The target was an ergosterol biosynthesis protein from fungi, and the binder was a 71-residue miniprotein that engaged it with two helices.

Target sequence: MEDAKWWNVFPLSPGLLPKFLLFVSVVSVANSMQCYATLKFTKRVYSGKPFEVNGLSSRTFGTWTLLAALVRFYAAYNISNGAVYDICTGTFILAGWHFFSEWLYFGTAHIGEGLTGPLIAATTGFFWMVSQRDYYLALPAQ

Starting binder sequence: NLEVLIAVLEIELQLLKMQVKDLEDELDDDDDDDDDDEEEILQIMKAIMEFAVAIAEEMIEEAEEMLEEQQ

The site was a largely hydrophobic, helical surface. The binder's first helix lay along target residues E113 to W128 and reached target K40 and R44, while its second followed the target from W6 to Q34. Both met at target F23. All structures and outcomes here were computed by structure prediction, and none was measured in an experiment.

## Design 1: E12H/I41A

Incorporating E12H/I41A was predicted to reduce affinity. In the first helix, binder E12 had rested against target F23, G117 and I120 and hydrogen-bonded to the backbone of A121. Histidine kept those neighbours but lacked the bond, and binder I55 lost target F10. Binder position 41 only grazed target M33 with either side chain, making E12H the likelier cause.

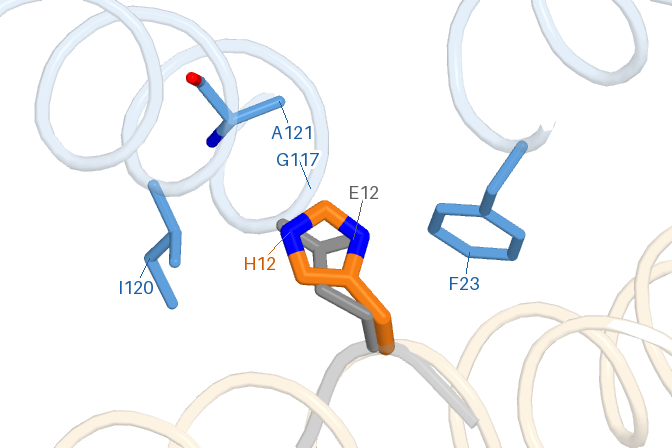
E12H beside target F23, G117, I120 and A121, with the old side chain gray, the new one orange and target residues blue. Only one of the repeated predictions is pictured each time, with dashes for its possible hydrogen bonds; the discussion ignores those that don't recur across predictions.

## Design 2: F51Y/I55T

Binding was modelled for F51Y/I55T, which hurt it. Tyrosine preserved the second helix's contact from position 51 to target V26. Binder I55 had touched target F10, L22 and F23, whereas threonine reached only F23, and binder A54 also lost target W6. A smaller, polar side chain probably covered this greasy patch poorly, although neither edit was tested alone.

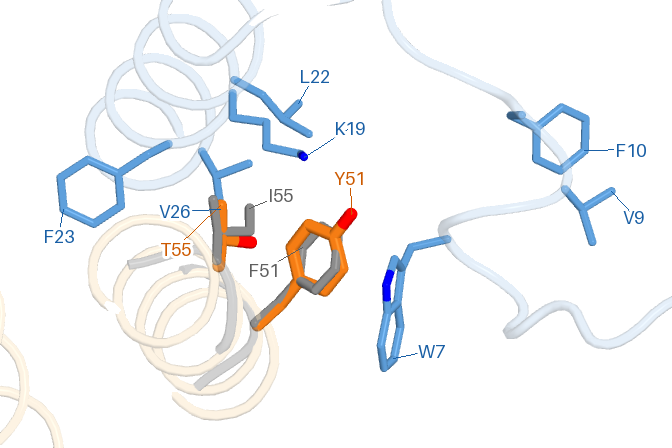
I55T and F51Y near target F10, L22, F23 and V26.

## Design 3: A56I/A63W

With A56I/A63W, predicted affinity fell sharply, and the binder could not be placed reliably. Binder A56 had sat against target F23, and A63 had brushed target L16. Larger side chains may have held the second helix away from the surface.

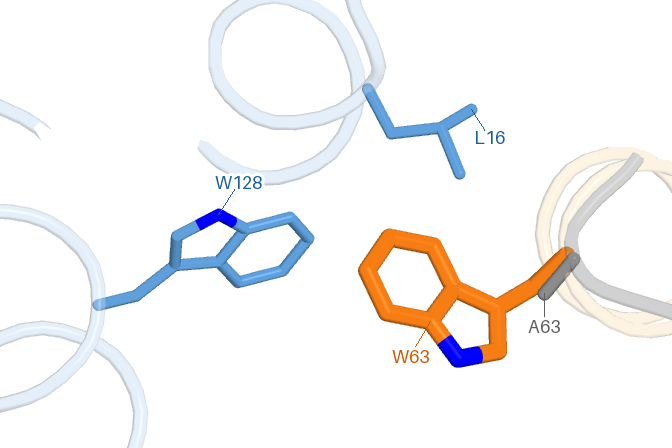
A63W with target L16 and W128.

## Design 4: M45Q/A52Q/E62R

Introducing M45Q/A52Q/E62R was predicted to weaken binding greatly, and no trustworthy complex emerged. Binder M45 had contacted target M33 and Q34, A52 had fitted against target F23 and V26, and E62 had formed a salt bridge with target K19. Polar amides in hydrophobic surroundings and a positive charge beside lysine were all plausible liabilities.

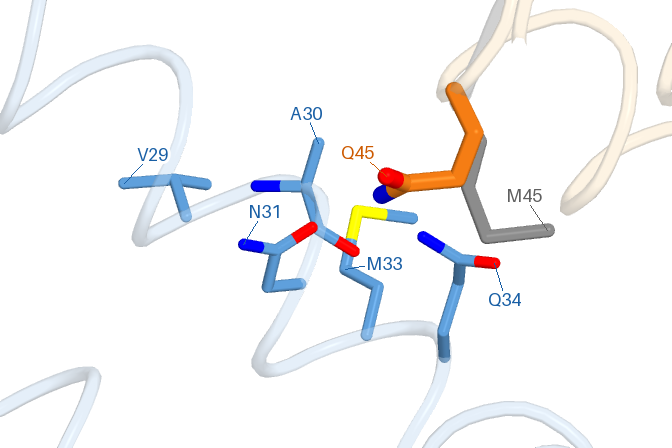
M45Q, laid onto the earlier design's pose, near target A30, M33 and Q34.

## Design 5: I48W/F51V/M59W

Binding was evaluated for I48W/F51V/M59W and predicted to suffer badly. Binder I48 and F51 had shared target V26, while M59 had lain among target L16, K19 and F20. The new arrangement was too uncertain to read, but rigid tryptophans may have crowded the interface while valine removed useful surface.

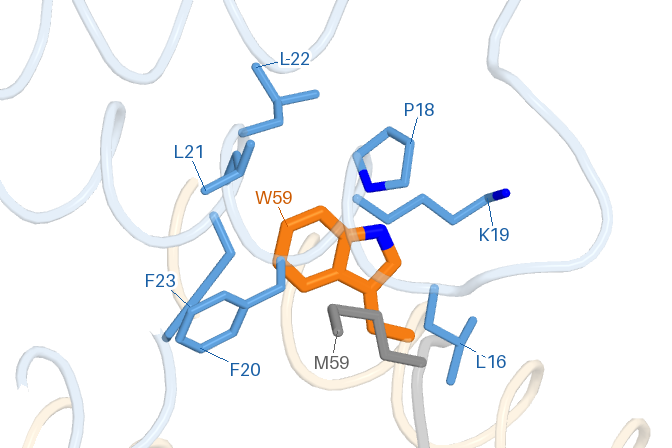
M59W among target L16, K19, F20 and F23.

## Design 6: E12H

For E12H alone, computed affinity went down. Histidine touched target F23, I120 and A121, and its hydrogen bond went to the backbone of target G117 instead of A121. This isolated a cost at binder position 12, where a flexible carboxylate perhaps suited the target backbone better than a ring did.

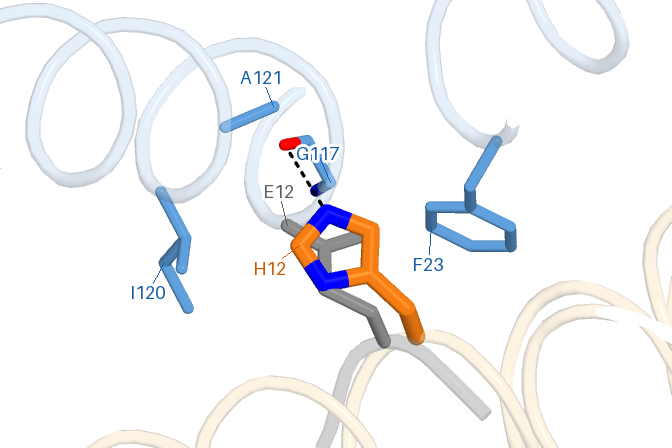
E12H with target F23, G117, I120 and A121.

## Design 7: E12H/A54K

Incorporating E12H/A54K lowered the expected affinity. Lysine at binder position 54 touched target W6, as alanine had. Histidine now bonded to the backbones of both target G117 and A121, so the contacts did not explain the decline. Keeping a bond to A121 was evidently not sufficient.

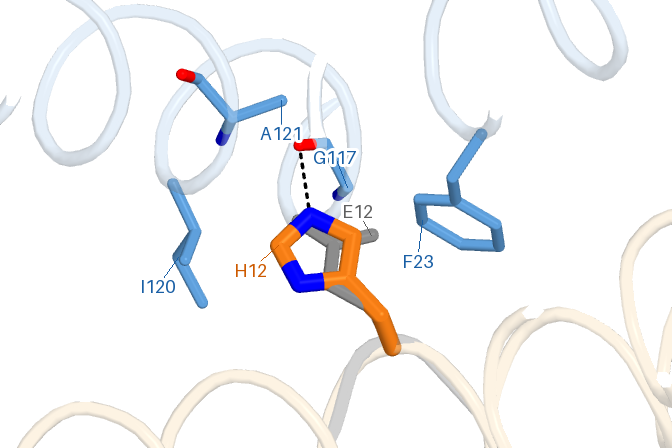
E12H near target G117 and A121, alongside F23 and I120.

## Design 8: L5W/I48K/A63M

When L5W/I48K/A63M was modelled, binding was much poorer, with no dependable placement. Binder L5 had leaned on target W128, I48 on target V26 and A30, and A63 lightly on target L16. Burying lysine against valine and alanine would strip water from its charge without supplying a partner, though the other edits may also have contributed.

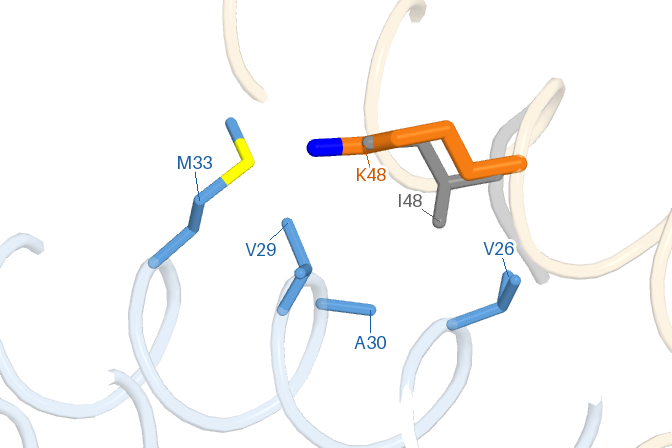
I48K, superimposed on the earlier design's pose, with target V26, V29, A30 and M33.

## Design 9: E58H

With E58H, predicted affinity went up. This second-helix position had touched target W6 and W7, and now touched W6 and F10. An imidazole ring plausibly suited that aromatic cluster better than a carboxylate. Elsewhere, binder L5 gained target L16 and binder E12 lost target I120. This became the best design so far, and E58H was carried forward.

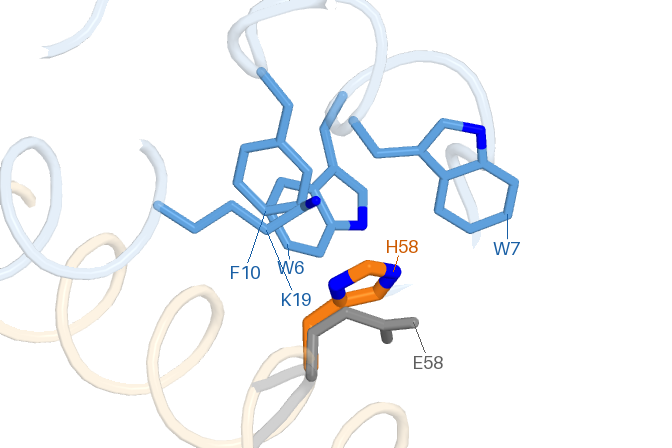
E58H beside target W6, W7, F10 and K19.

## Design 10: E12H/D36Q/I41A

Adding E12H/D36Q/I41A was predicted to reduce affinity. Binder position 36 had no lasting target contact before or after, and position 41 stayed at the edge of target M33. Histidine touched more of the target than E12 had, including I120, but its backbone bond moved from target A121 to G117. The result echoed E12H alone.

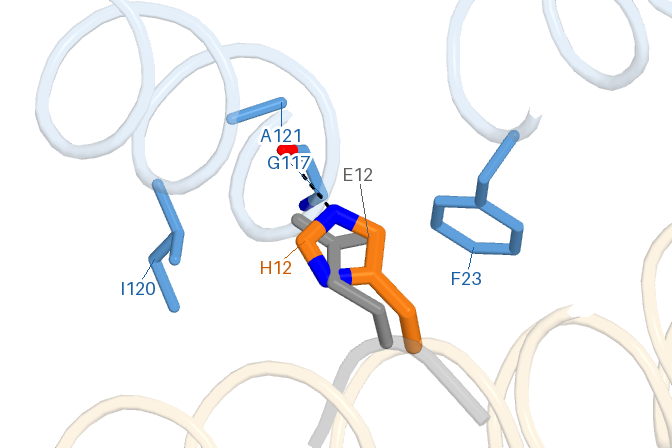
E12H amid target F23, G117, I120 and A121.

## Design 11: E12K/L16K

Binding was computed for E12K/L16K, which hurt it severely. Binder K12 lacked the bond to target A121, and K16 put a charged side chain where leucine had met target F23 and V27. Binder V8 and I11 both lost target I120, while binder D22 approached the similarly charged target E113. Despite some new second-helix contacts, the lysines probably cost too much to bury.

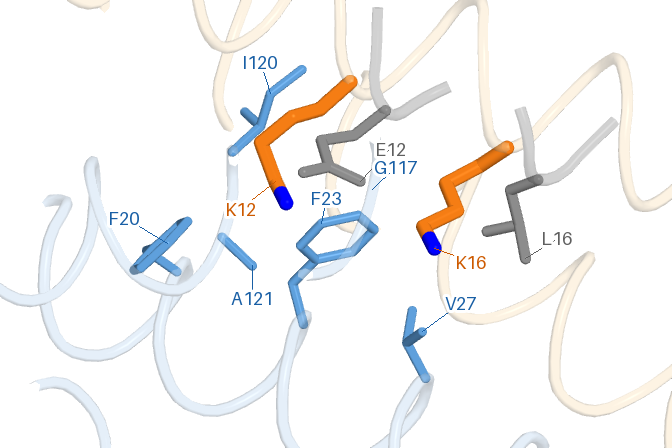
E12K and L16K near target F20, F23, V27 and I120.

## Design 12: E12H/L23Y

For E12H/L23Y, modelled affinity dropped steeply. Histidine again bonded to target G117 in place of A121. Binder L23, in the first helix, had made no consistent contact, whereas tyrosine touched and hydrogen-bonded to target Q34, which binder M49 no longer reached. The new bond did not rescue the pair.

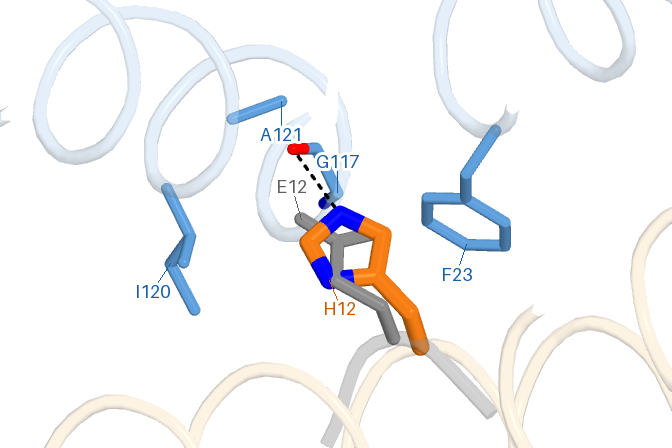
E12H facing target F23, G117, I120 and A121.

## Design 13: E12H

Incorporating E12H alone, now alongside H58, was predicted to weaken binding. Histidine lay against target F23, G117, I120 and A121 without any hydrogen bond. The extra packing apparently could not replace what glutamate supplied.

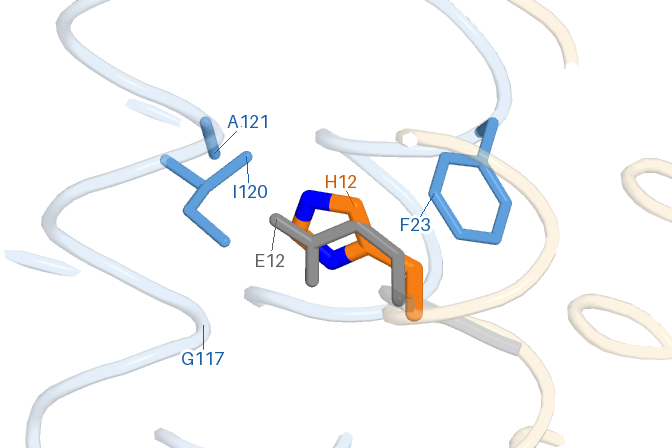
E12H and neighbouring target residues F23, G117, I120 and A121.

## Design 14: I11F/M18R/A56W

Binding was evaluated for I11F/M18R/A56W and predicted to be far weaker, with no credible bound arrangement. Binder I11 had contacted target I120, M18 target E113, and A56 target F23. As in design 3, enlarging A56 accompanied a collapse, which suggested limited room there, although that edit was never isolated.

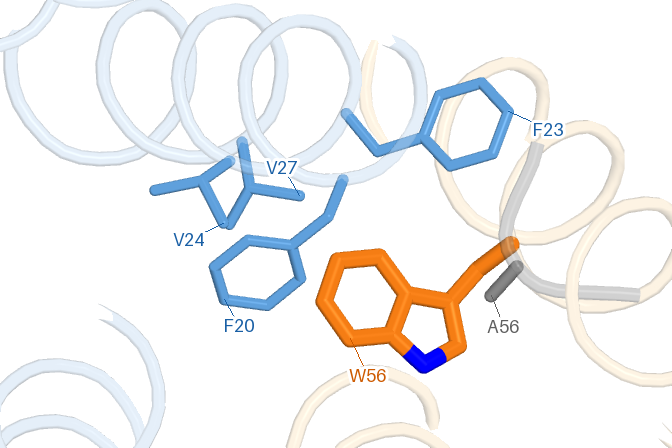
A56W with target F20, F23, V24 and V27.

## Design 15: L23Y

With L23Y alone, expected affinity declined. The tyrosine again touched and hydrogen-bonded to target Q34, and binder M49 again lost that residue. The exchange may simply not have paid, since an interfacial hydrogen bond must replace bonds to water.

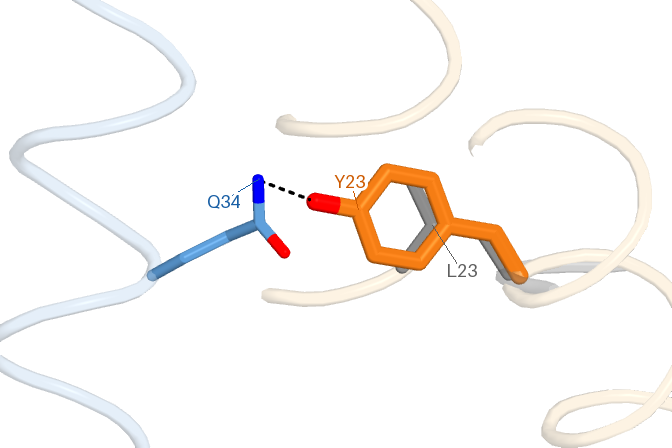
L23Y beside target Q34.

## Design 16: L23Y/E38Y/A54M

Introducing L23Y/E38Y/A54M was predicted to boost affinity. Binder Y23 bonded to target Q34 and this time also reached F41. Y38 settled against target A37, where glutamate had made no stable contact, and M54 retained target W6. Binder M49 shifted from target Q34 to V27.

Because L23Y alone had been unfavourable, the gain seemed to need E38Y, A54M or both, perhaps through broader hydrophobic coverage. All three edits joined E58H in the best design so far.

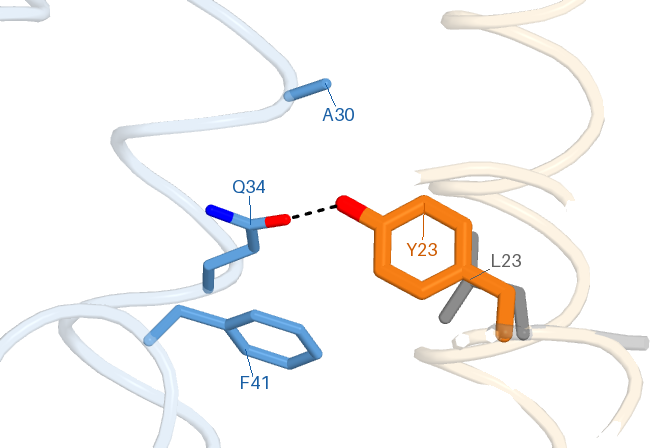
L23Y with target A30, Q34 and F41.

## Design 17: L16A/E61K

Binding was modelled for L16A/E61K, which helped it. Shortening binder L16 removed its contacts with target F23 and V27, while position 61 stayed off the interface. Binder Q19 gained a hydrogen bond to target N31, and E12 traded target G117 for I120. Binder V8 lost target I120, and Y23 lost its packing against target Q34 but kept the hydrogen bond.

Alanine may have let the first helix settle differently, though an effect of the charge reversal could not be excluded. Both edits were carried forward.

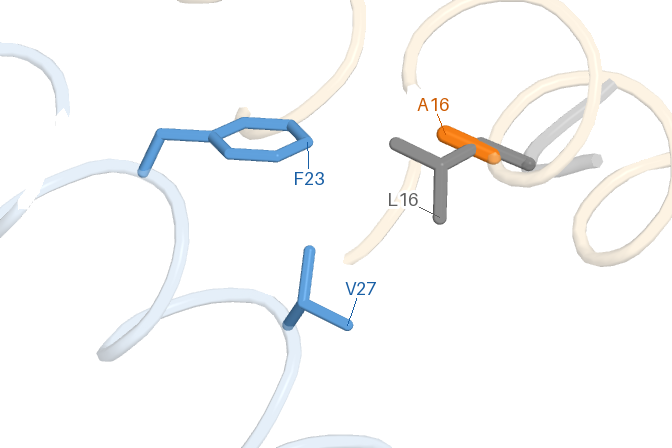
L16A opposite target F23 and V27.

## Design 18: I11F/Y23S/E62F

For I11F/Y23S/E62F, computed affinity went down. Binder S23 gave up the tyrosine's contacts with target Q34 and F41, and F62 touched target L16 and K19 but could not form the salt bridge. F11 reached target T116 as well as I120, yet binder L15 lost T116, and E12 lost I120 and its bond to target A121. New packing by binder L9 and I55 apparently did not offset these losses.

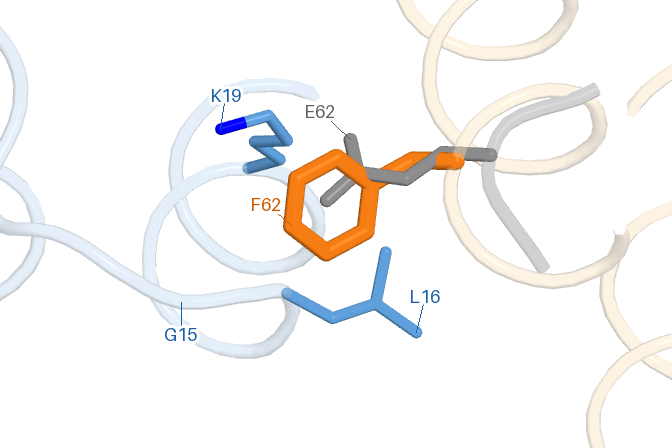
E62F near target G15, L16 and K19.

## Design 19: V8I/E12H/M49V

Incorporating V8I/E12H/M49V left predicted affinity about the same, and the edits were not kept. Binder I8 retained target T124. H12 lacked the bond to target A121 but bonded to T124 and spread onto F20, while V49 lost target V27 and only skimmed A30. Elsewhere, binder L9, A16 and H58 gained contacts as L15, M18 and Q19 lost some. Gains and losses may have cancelled.

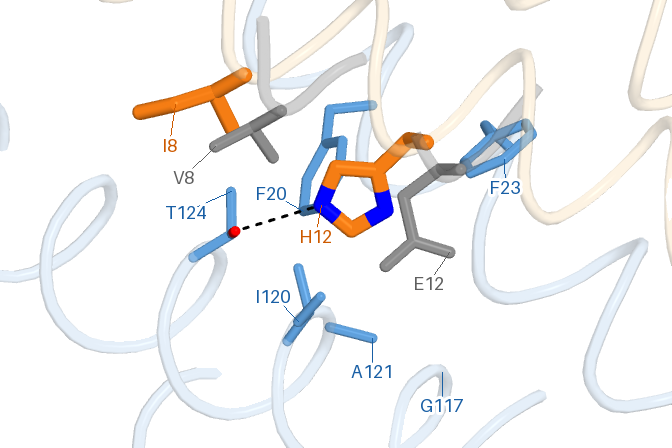
E12H and V8I with target F20, F23, I120, A121 and T124.

## The best design and what the target favoured

Design 17 was the best overall. It carried L16A/L23Y/E38Y/A54M/E58H/E61K and was predicted to bind far better than the start, with a confidently modelled interface.

Final binder sequence: NLEVLIAVLEIELQLAKMQVKDYEDELDDDDDDDDDDYEEILQIMKAIMEFAVMIAEHMIKEAEEMLEEQQ

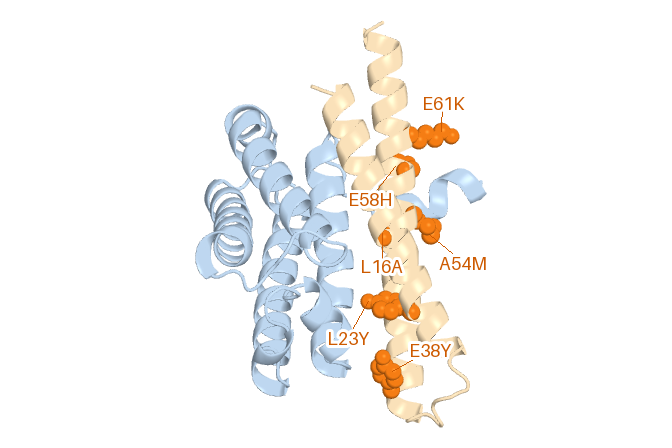
The final complex, with the target pale blue, the binder pale orange and side chains that differ from the start as orange spheres.

The predictions favoured a hydrophobic second-helix face, with binder M45, I48, M49, F51, I55 and M59 covering the target from L16 to Q34, and small A52 and A56 against target F23. Designs that put much greater bulk, polarity or charge into this face fared worse, though always with several edits at once. At its edge, histidine at binder position 58, beside the target's aromatic cluster, was the only improvement isolated by a single edit.

On the first helix, the predictions favoured glutamate at position 12, bonded to the backbone of target A121, with nonpolar binder L5, V8, I11 and L15 around it. Histidine there was unfavourable except in one combination that broke even, and lysines at binder positions 12 and 16 together were strongly disfavoured.

Around the rim, the preferred design kept salt bridges from binder D22, E26 and E62 to target R44, K40 and K19, respectively, and hydrogen bonds from binder Q19 and Y23 to target Q34. Binder Y23, Y38 and M54 were favoured as a group, as were A16 and K61. Overall, the predictions favoured a close-fitting nonpolar core with well-placed polar partners, free of crowding or added charge near target F23 and V26.